Nanobody design against a bacterial GIY-YIG domain-containing protein

The target was a bacterial GIY-YIG domain-containing protein, and the sequence used may represent only one of its domains. The modelled site spanned a set of strands and the helices beside them, offering aromatic and aliphatic surfaces mixed with charged side chains.

Target sequence: MEEYRYFIYILSNQSRTVFYTGVTNDLTKRVNEHRNNLTKGFTSKYNIKDLLYYEIFRDINLAIAREKQIKGGSRKKKLELIESMNKDMEDLYLKCKKSDL

Starting nanobody (VHH, 118 residues): QVQLVESGGGLVQAGGSLRLSCAASRSILHGILVGWYRQAPGKQRELVADITRVGTTSYADSVKGRFTIARDNAKNTAYLQMNSLKPEDTAVYYCNALWFIFGPRELWGQGTQVTVSS

Structure prediction before any mutation:
């Protein structure tokens, strides 16, 4: 089921000073991996764990091209994308619980 | 509750045009992939077109050059412009939205009938 879905995503540290862009076919698993693996350096305030932005594709080639476009873009461009979805730059993984769904 | 409502279907002569609309009952802005599917009697539902949050589109080969998907996020609406319609396009057309909240989420409209007479 999730094999027909591809996600590009942007993660960030707590202070929002570092952005990490990736692509995956299982966003839940990948975010959990970052949160768990990055906690091995748990004393660092620069742990990149918070999900700030994502896009969904059915075509892996479009997803890969989009990831490259975002990685190659400026910090300002990444901020514009994030703010278009997530103005307050909140961790979407924690905030994704919606009772109205 | 978020709901999707399709409209714009009907009966049209071959070679004609129709524009389908898919209105969401509220703003669903977070990472939504919007798509149109169709299902003809006795056949499996098939993807016709989709459009990403940032406007990237893709189309089934059978409709390329004839159909155009668009979205208007201010109105929470997606559109499927269907030109050069053929009898083979006869089907119930469904709007679909995908997003991510504690895993992938999917919402379907109830469907709108398109009938193309020869």
């Amino acid at each position: 089921m999730e094999e027909y879905r591809y996600f590009i995503y942007i993660l960030s540290n707590q202070s929002r000073t570092v952005f990490y862009t990736g692509v995956t076919n299982d966003l839940t698993k990948r975010v959990n991996e970052h949160r768990n693996n990055l906690t091995k350096g748990f004393t660092s305030k620069y742990n990149i764990k918070d999900l700030l932005y994502y896009e969904i594709f059915r075509d892996i080639n479009l997803a890969i091209a989009r990831e490259k476009q975002i990685k190659g873009g400026s910090r300002k461009k990444k901020l514009e994308l994030i703010e278009s979805m997530n103005k307050d730059m909140e961790d979407l993984y924690l905030k994704c619980k919606k009772s109205d769904l | 509750q978020v709901q999707l409502v399709e409209s714009g279907g009907g009966l049209v002569q071959a070679g004609g045009s129709l524009r389908l609309s898919c209105a969401a009952s509220r703003s669903i802005l977070h990472g939504i992939l919007v798509g149109w599917y169709r299902q003809a009697p006795g056949k499996q539902r098939e993807l016709v077109a989709d459009i990403t949050r940032v406007g990237t589109t893709s189309y089934a080969d059978s409709v390329k050059g004839r159909f155009t998907i668009a979205r208007d996020n201010a109105k929470n609406t997606a559109y499927l412009q269907m030109n050069s319609l053929k009898p083979e396009d006869t089907a119930v057309y469904y709007c679909n939205a995908l997003w991510f909240i504690f895993g992938p989420r999917e919402l379907w409209g109830q469907g709108t009938q398109v009938t193309v007479s020869s």

All structures and effects here came from computation, and none was confirmed by experiment. Numbering runs sequentially along each chain, without an antibody scheme. Each variant carried one swap in the binder and was compared with the parent, meaning the best design up to that point.

1. I101R changed a CDR3 isoleucine that rested against target C96 and L101. The predicted call was better, and this variant became the parent. The arginine kept the contact with target C96 but not L101. Elsewhere, binder Y37 gained a hydrogen bond to target E3, and binder R53 met target Y53. The arginine formed no new polar contact itself, so the benefit may have come from small adjustments across the interface.

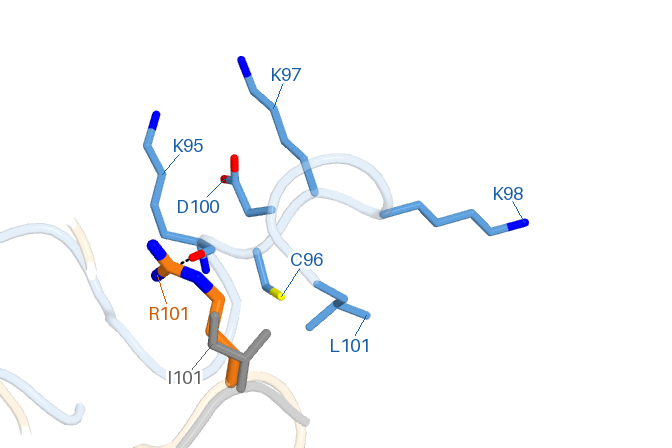
Close-up of I101R near target C96, K97, D100 and L101, with the old side chain gray, the new one orange and target residues blue. Dashes in these pictures mark polar contacts in a single prediction; the text goes by what most predictions agree on, which may be fewer bonds.

2. L33A shortened a CDR1 leucine that lay against target I56, F57 and R58. With it, the binder was predicted to grip the target about the same, and the parent stayed. The alanine kept its packing only with target I56, but the backbones of binder A33, V34 and N96 gained hydrogen bonds to target R58. These plausibly made up for the lost side-chain contact.

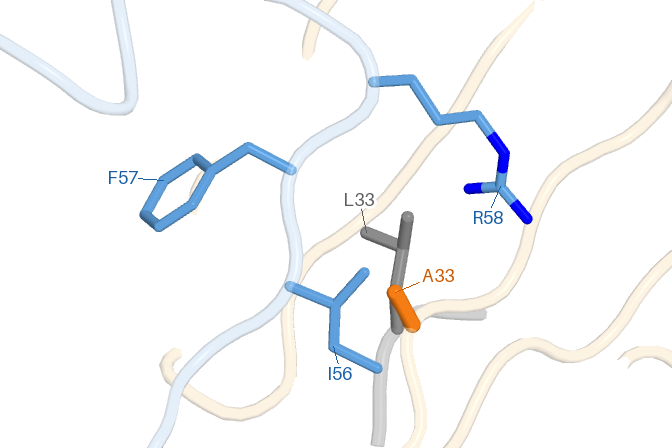
Close-up of L33A with target I56, F57 and R58.

3. L33V put valine in place of the same leucine, beside target I56, F57 and R58. Predicted binding dropped, and the swap was discarded. Like alanine, valine packed only against target I56, but no new bonds to target R58 appeared. It probably gave up the reach of leucine with nothing in return.

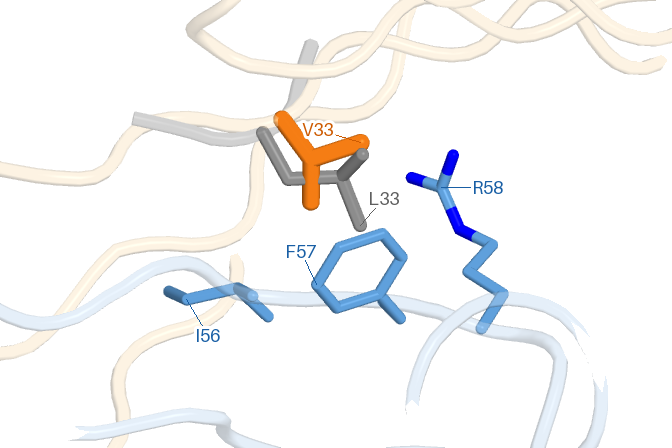
Close-up of L33V with target I56, F57 and R58.

4. F100W enlarged a CDR3 phenylalanine that sat among target L27, T28, L51, Y54 and Y93, with its backbone hydrogen-bonded to target Y54. Taken on its own, the swap appeared to favor binding in the model, and it was carried forward. The tryptophan kept the backbone bond, traded target Y93 for F7 and added a hydrogen bond to target T28. Binder F102 picked up target Y93 and binder H30 engaged target Y54 and M85, while binder L98 lost target R58. The larger indole likely filled this mostly hydrophobic pocket better while offering an NH to its polar edge.

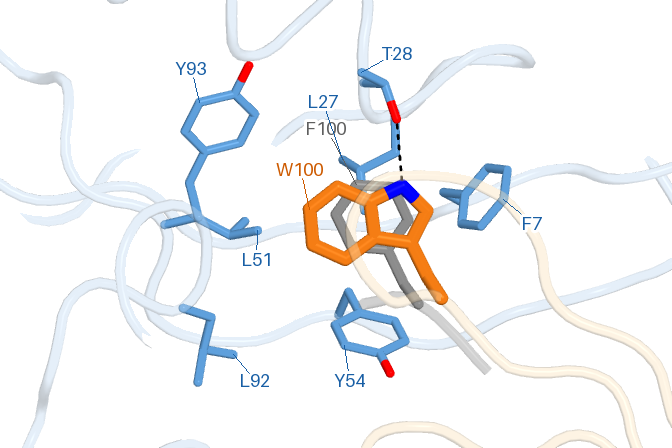
Close-up of F100W with target F7, L27, T28, L51, Y54 and Y93.

5. W100M replaced that tryptophan, which contacted target F7, L27, T28, L51 and Y54, with a flexible side chain. The computed call was worse, so tryptophan stayed. Methionine kept target F7, L27 and Y54, including the backbone bond, but lost L51 and T28. Binder H30, F102 and G103 also lost contacts. Hydrophobicity alone seemed insufficient here, perhaps because a slender chain could not fill the pocket as a broad ring did.

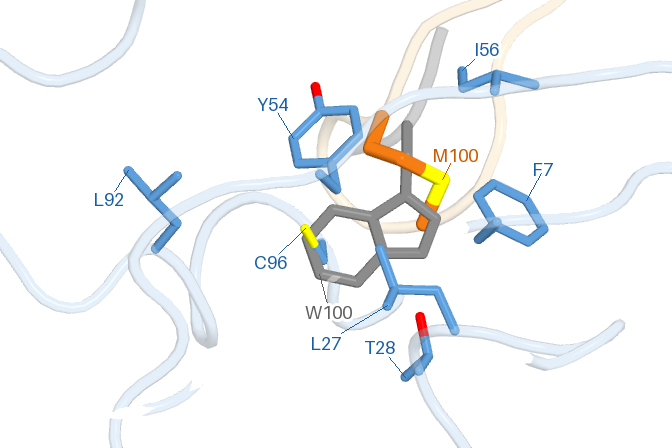
Close-up of W100M with target F7, L27, T28, Y54 and C96.

6. R53Y changed a CDR2 arginine that lay along target Y53, E55 and M85 and hydrogen-bonded to target S84. The modelled grip was about the same, and the swap was not kept. The tyrosine lost target E55 but retained the other contacts and added a hydrogen bond to the backbone of target M85. Binder R101 also reached target D100. An aromatic ring with a hydroxyl could apparently stand in for arginine on this patch.

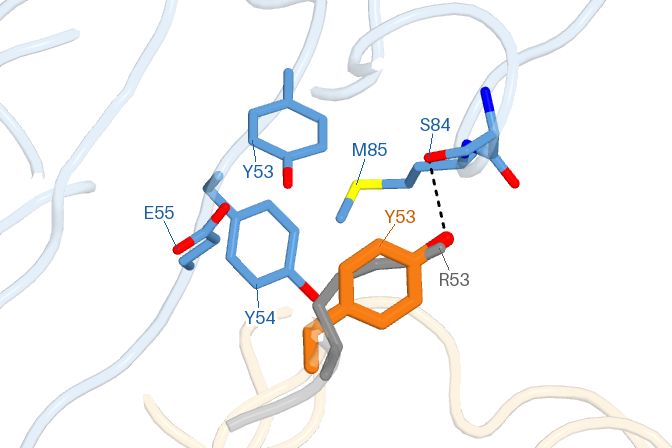
Close-up of R53Y with target Y53, E55, S84 and M85.

7. R53S cut back the same arginine, with its contacts to target Y53, E55, S84 and M85. Predicted binding stayed level, and the parent was unchanged. The serine only grazed target E55, and binder H30 lost target M85. That so much contact could go without a penalty suggested that position 53 contributed little overall, however well connected it looked.

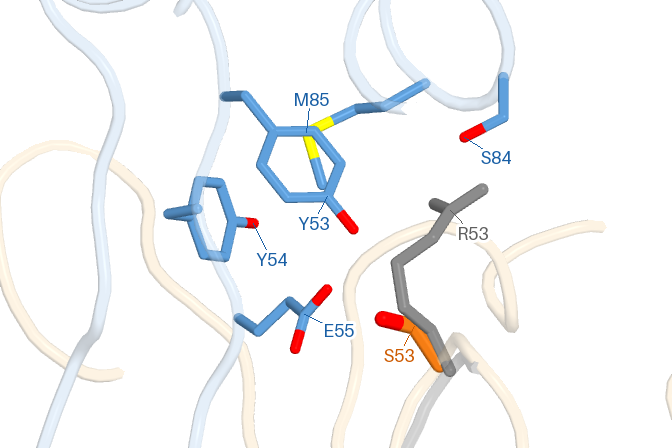
Close-up of R53S with target Y53, E55, S84 and M85.

8. G103R added a side chain to a CDR3 glycine whose backbone hydrogen-bonded to target T28. In the prediction, this swap appeared to favor binding, and it joined the parent. The arginine hardly met target T28, but neighboring binder F102 now packed against that residue and took over the backbone bond. Binder H30 lost its bond to target Y54 and its packing with M85. Replacing a flexible glycine may have settled the loop in a more useful shape, since the arginine itself touched little in this model.

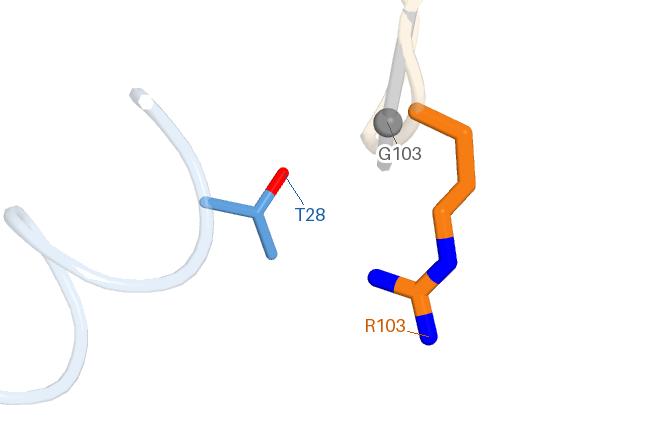
Close-up of G103R with target T28.

9. F102Y added a hydroxyl to a CDR3 ring that contacted target T28, Y93, C96 and K97. The predicted call was no difference, and phenylalanine was retained. The tyrosine made the same contacts, including the backbone bond to target T28, and binder W100 gained target Y93. The hydroxyl found no partner, so the shared ring presumably did the work.

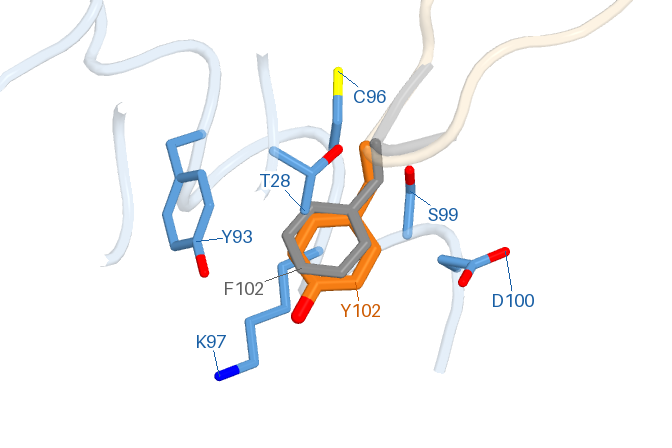
Close-up of F102Y with target T28, Y93, C96 and K97.

10. L33Y placed an aromatic residue where the CDR1 leucine touched target I56, F57 and R58. The binder was expected to grip about as well as before, and leucine stayed. The tyrosine kept target I56 and R58 but lost F57. Binder N96 and L98 gained contacts with target R58, while binder W100 lost its packing with target T28. As with alanine, extra contact with target R58 may have offset the losses.

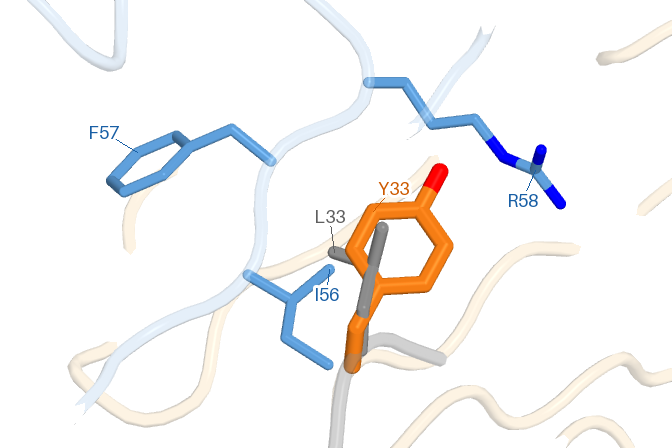
Close-up of L33Y with target I56, F57 and R58.

11. W100Y changed the tryptophan, which in this parent contacted target F7, L27, T28, L51, Y54 and C96. Predicted binding dropped sharply, and the variant was set aside. The tyrosine kept the hydrogen bonds to target T28 and Y54 but lost L51 and C96, and binder F102 lost its packing with target T28. Bonding to that threonine was evidently not enough. Both tyrosine and methionine missed target L51, which phenylalanine and tryptophan reached, so filling that part of the pocket probably mattered. The contacts did not fully explain the size of the drop.

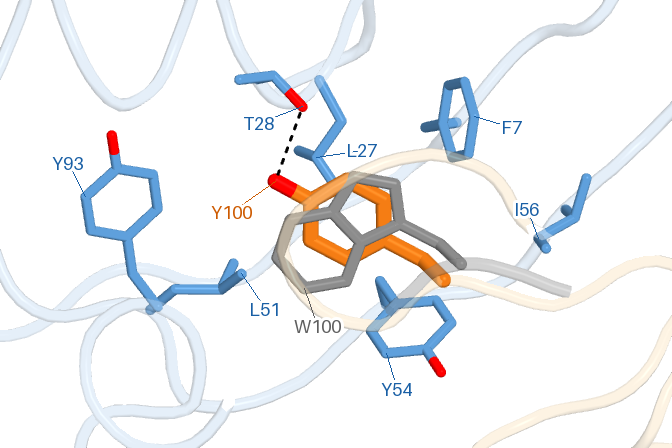
Close-up of W100Y with target F7, L27, T28, L51 and Y54.

12. T56I changed a CDR2 threonine that only brushed target F57. Taken alone, it appeared to favor modelled binding, and this variant became the parent. The isoleucine packed against target F57 and R66, and binder N96 gained a hydrogen bond to target R58. Trading a hydroxyl for more hydrocarbon likely suited the phenyl ring and the aliphatic stretch of the arginine.

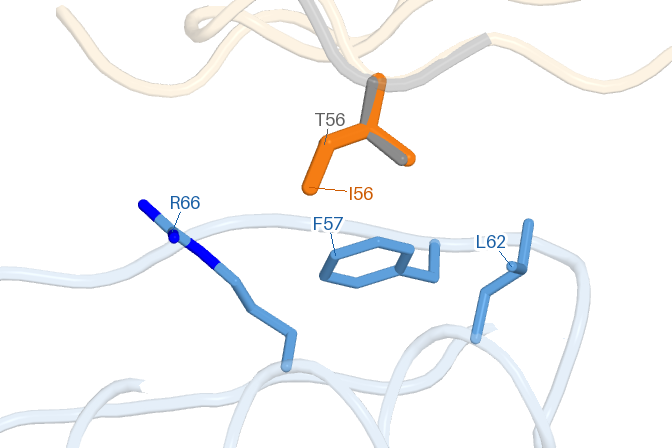
Close-up of T56I with target F57, L62 and R66.

13. L33A was tried again on this parent, where the leucine still touched target I56, F57 and R58. The computed call was no difference, and the swap was dropped. Alanine again packed only against target I56, while the backbones of binder A33 and V34 bonded to target R58. Binder L47 and D50 also met that arginine, but binder E106 lost its salt bridge to it, and packing with target M1 and T28 diminished. Target R58 seemed able to change partners at little net cost.

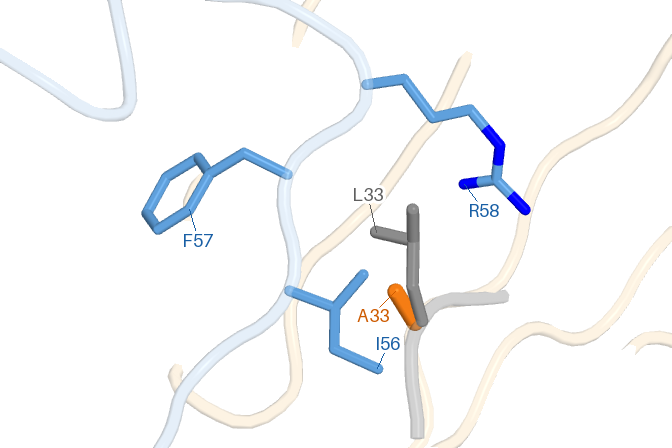
Close-up of L33A with target I56, F57 and R58.

14. S58K lengthened a CDR2 serine that had only marginal contact with target L62. The predicted grip was about the same, and serine remained. The lysine lay against target D59 and L62 and formed a salt bridge with D59. An ion pair at the rim may barely repay the cost of displacing water and ordering a long side chain.

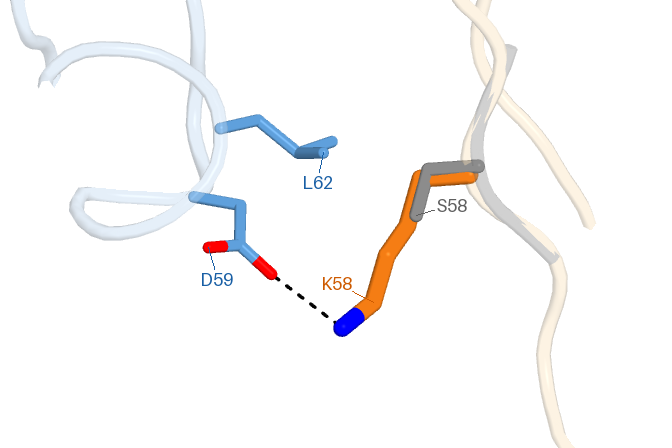
Close-up of S58K with target D59 and L62.

15. P104L replaced a CDR3 proline that rested on target R5. Computed binding stayed level, so the parent stood. The leucine kept target R5 and also reached F7. Target R58 exchanged its salt bridge with binder E106 for one with binder D50 and met binder Y37 and L47, while binder R45 lost target M1. The extra packing may have been balanced by the loss of proline's rigidity.

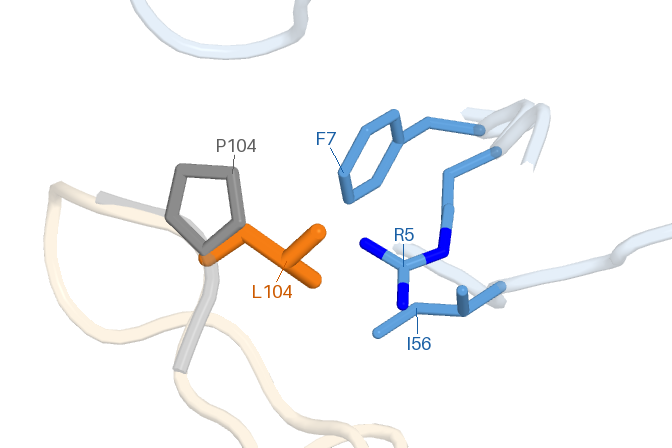
Close-up of P104L with target R5, F7 and I56.

16. W99F reduced a CDR3 tryptophan that scarcely touched target I56. By itself, the swap appeared binding-neutral in the model and was not adopted. The phenylalanine was just as loosely engaged. Unlike its neighbor at binder position 100, this ring probably lay outside the important packing.

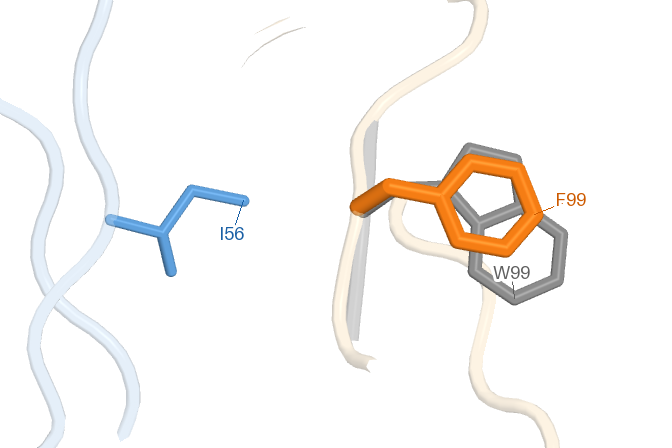
Close-up of W99F with target I56.

17. R103H replaced the CDR3 arginine, which by this stage formed a salt bridge with target D100. The predicted call was no difference, and arginine was kept. The histidine lost the bridge and only skimmed target T28, and binder N96 lost its bond to target R58. This supported the inference that the earlier gain at position 103 owed more to replacing glycine than to adding charge.

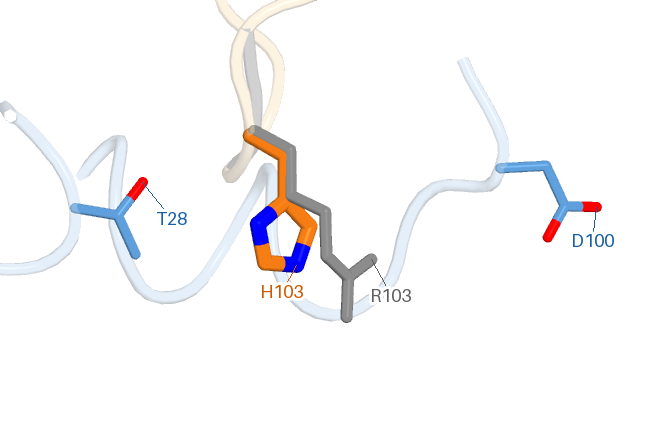
Close-up of R103H with target T28 and D100.

18. L33I exchanged the CDR1 leucine on target I56, F57 and R58 for its isomer. The modelled grip was about the same, and the parent was retained. Isoleucine kept all of those contacts. Target R58 switched its salt bridge from binder E106 to D50, and some packing with target M1 and T28 was lost. Since isoleucine and valine are both beta-branched, branching alone was unlikely to explain valine's result. A better fit was that every tolerated residue here kept some contact with target R58.

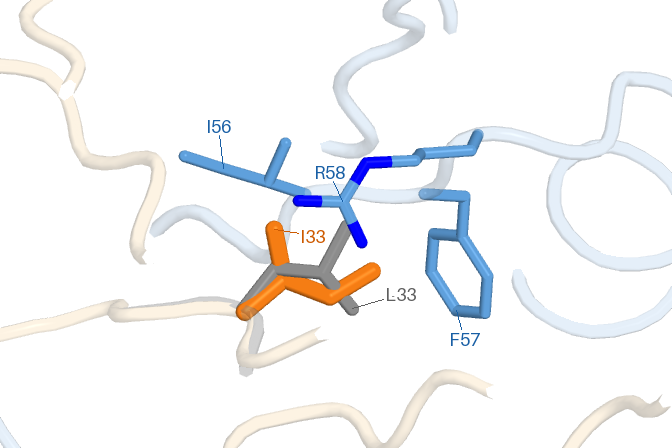
Close-up of L33I with target I56, F57 and R58.

The best design was variant 12, carrying T56I/F100W/I101R/G103R. It was predicted to bind far better than the starting nanobody, and its interface was modelled with confidence.

Final sequence: QVQLVESGGGLVQAGGSLRLSCAASRSILHGILVGWYRQAPGKQRELVADITRVGITSYADSVKGRFTIARDNAKNTAYLQMNSLKPEDTAVYYCNALWWRFRPRELWGQGTQVTVSS

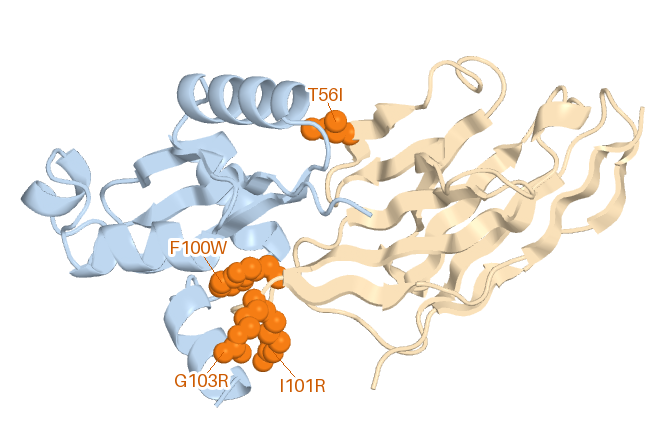
The whole final complex, with the target pale blue, the binder pale orange and the side chains that differ from the start as orange spheres.

Against this target, the predictions favored above all a tryptophan at binder position 100, filling the pocket of target F7, L27, T28, L51, Y54 and C96 and hydrogen-bonding to T28 and Y54. The rest of CDR3 supported it with arginine over isoleucine at 101, phenylalanine or tyrosine at 102 against target T28, Y93, C96 and K97, and arginine or histidine rather than glycine at 103. In CDR2, they favored a hydrophobic isoleucine at 56 against target F57 and R66. Binder position 33 accepted several sizes, seemingly as long as its side chain or backbone engaged target R58.

The swaps to avoid were tyrosine or methionine at binder position 100 and valine at 33. Binder positions 53, 58, 99 and 104 tolerated the changes tried without benefiting, and the salt bridges to target D59 and D100 made little predicted difference. Overall, the predictions favored well-fitted hydrophobic packing over extra charge pairs at the rim.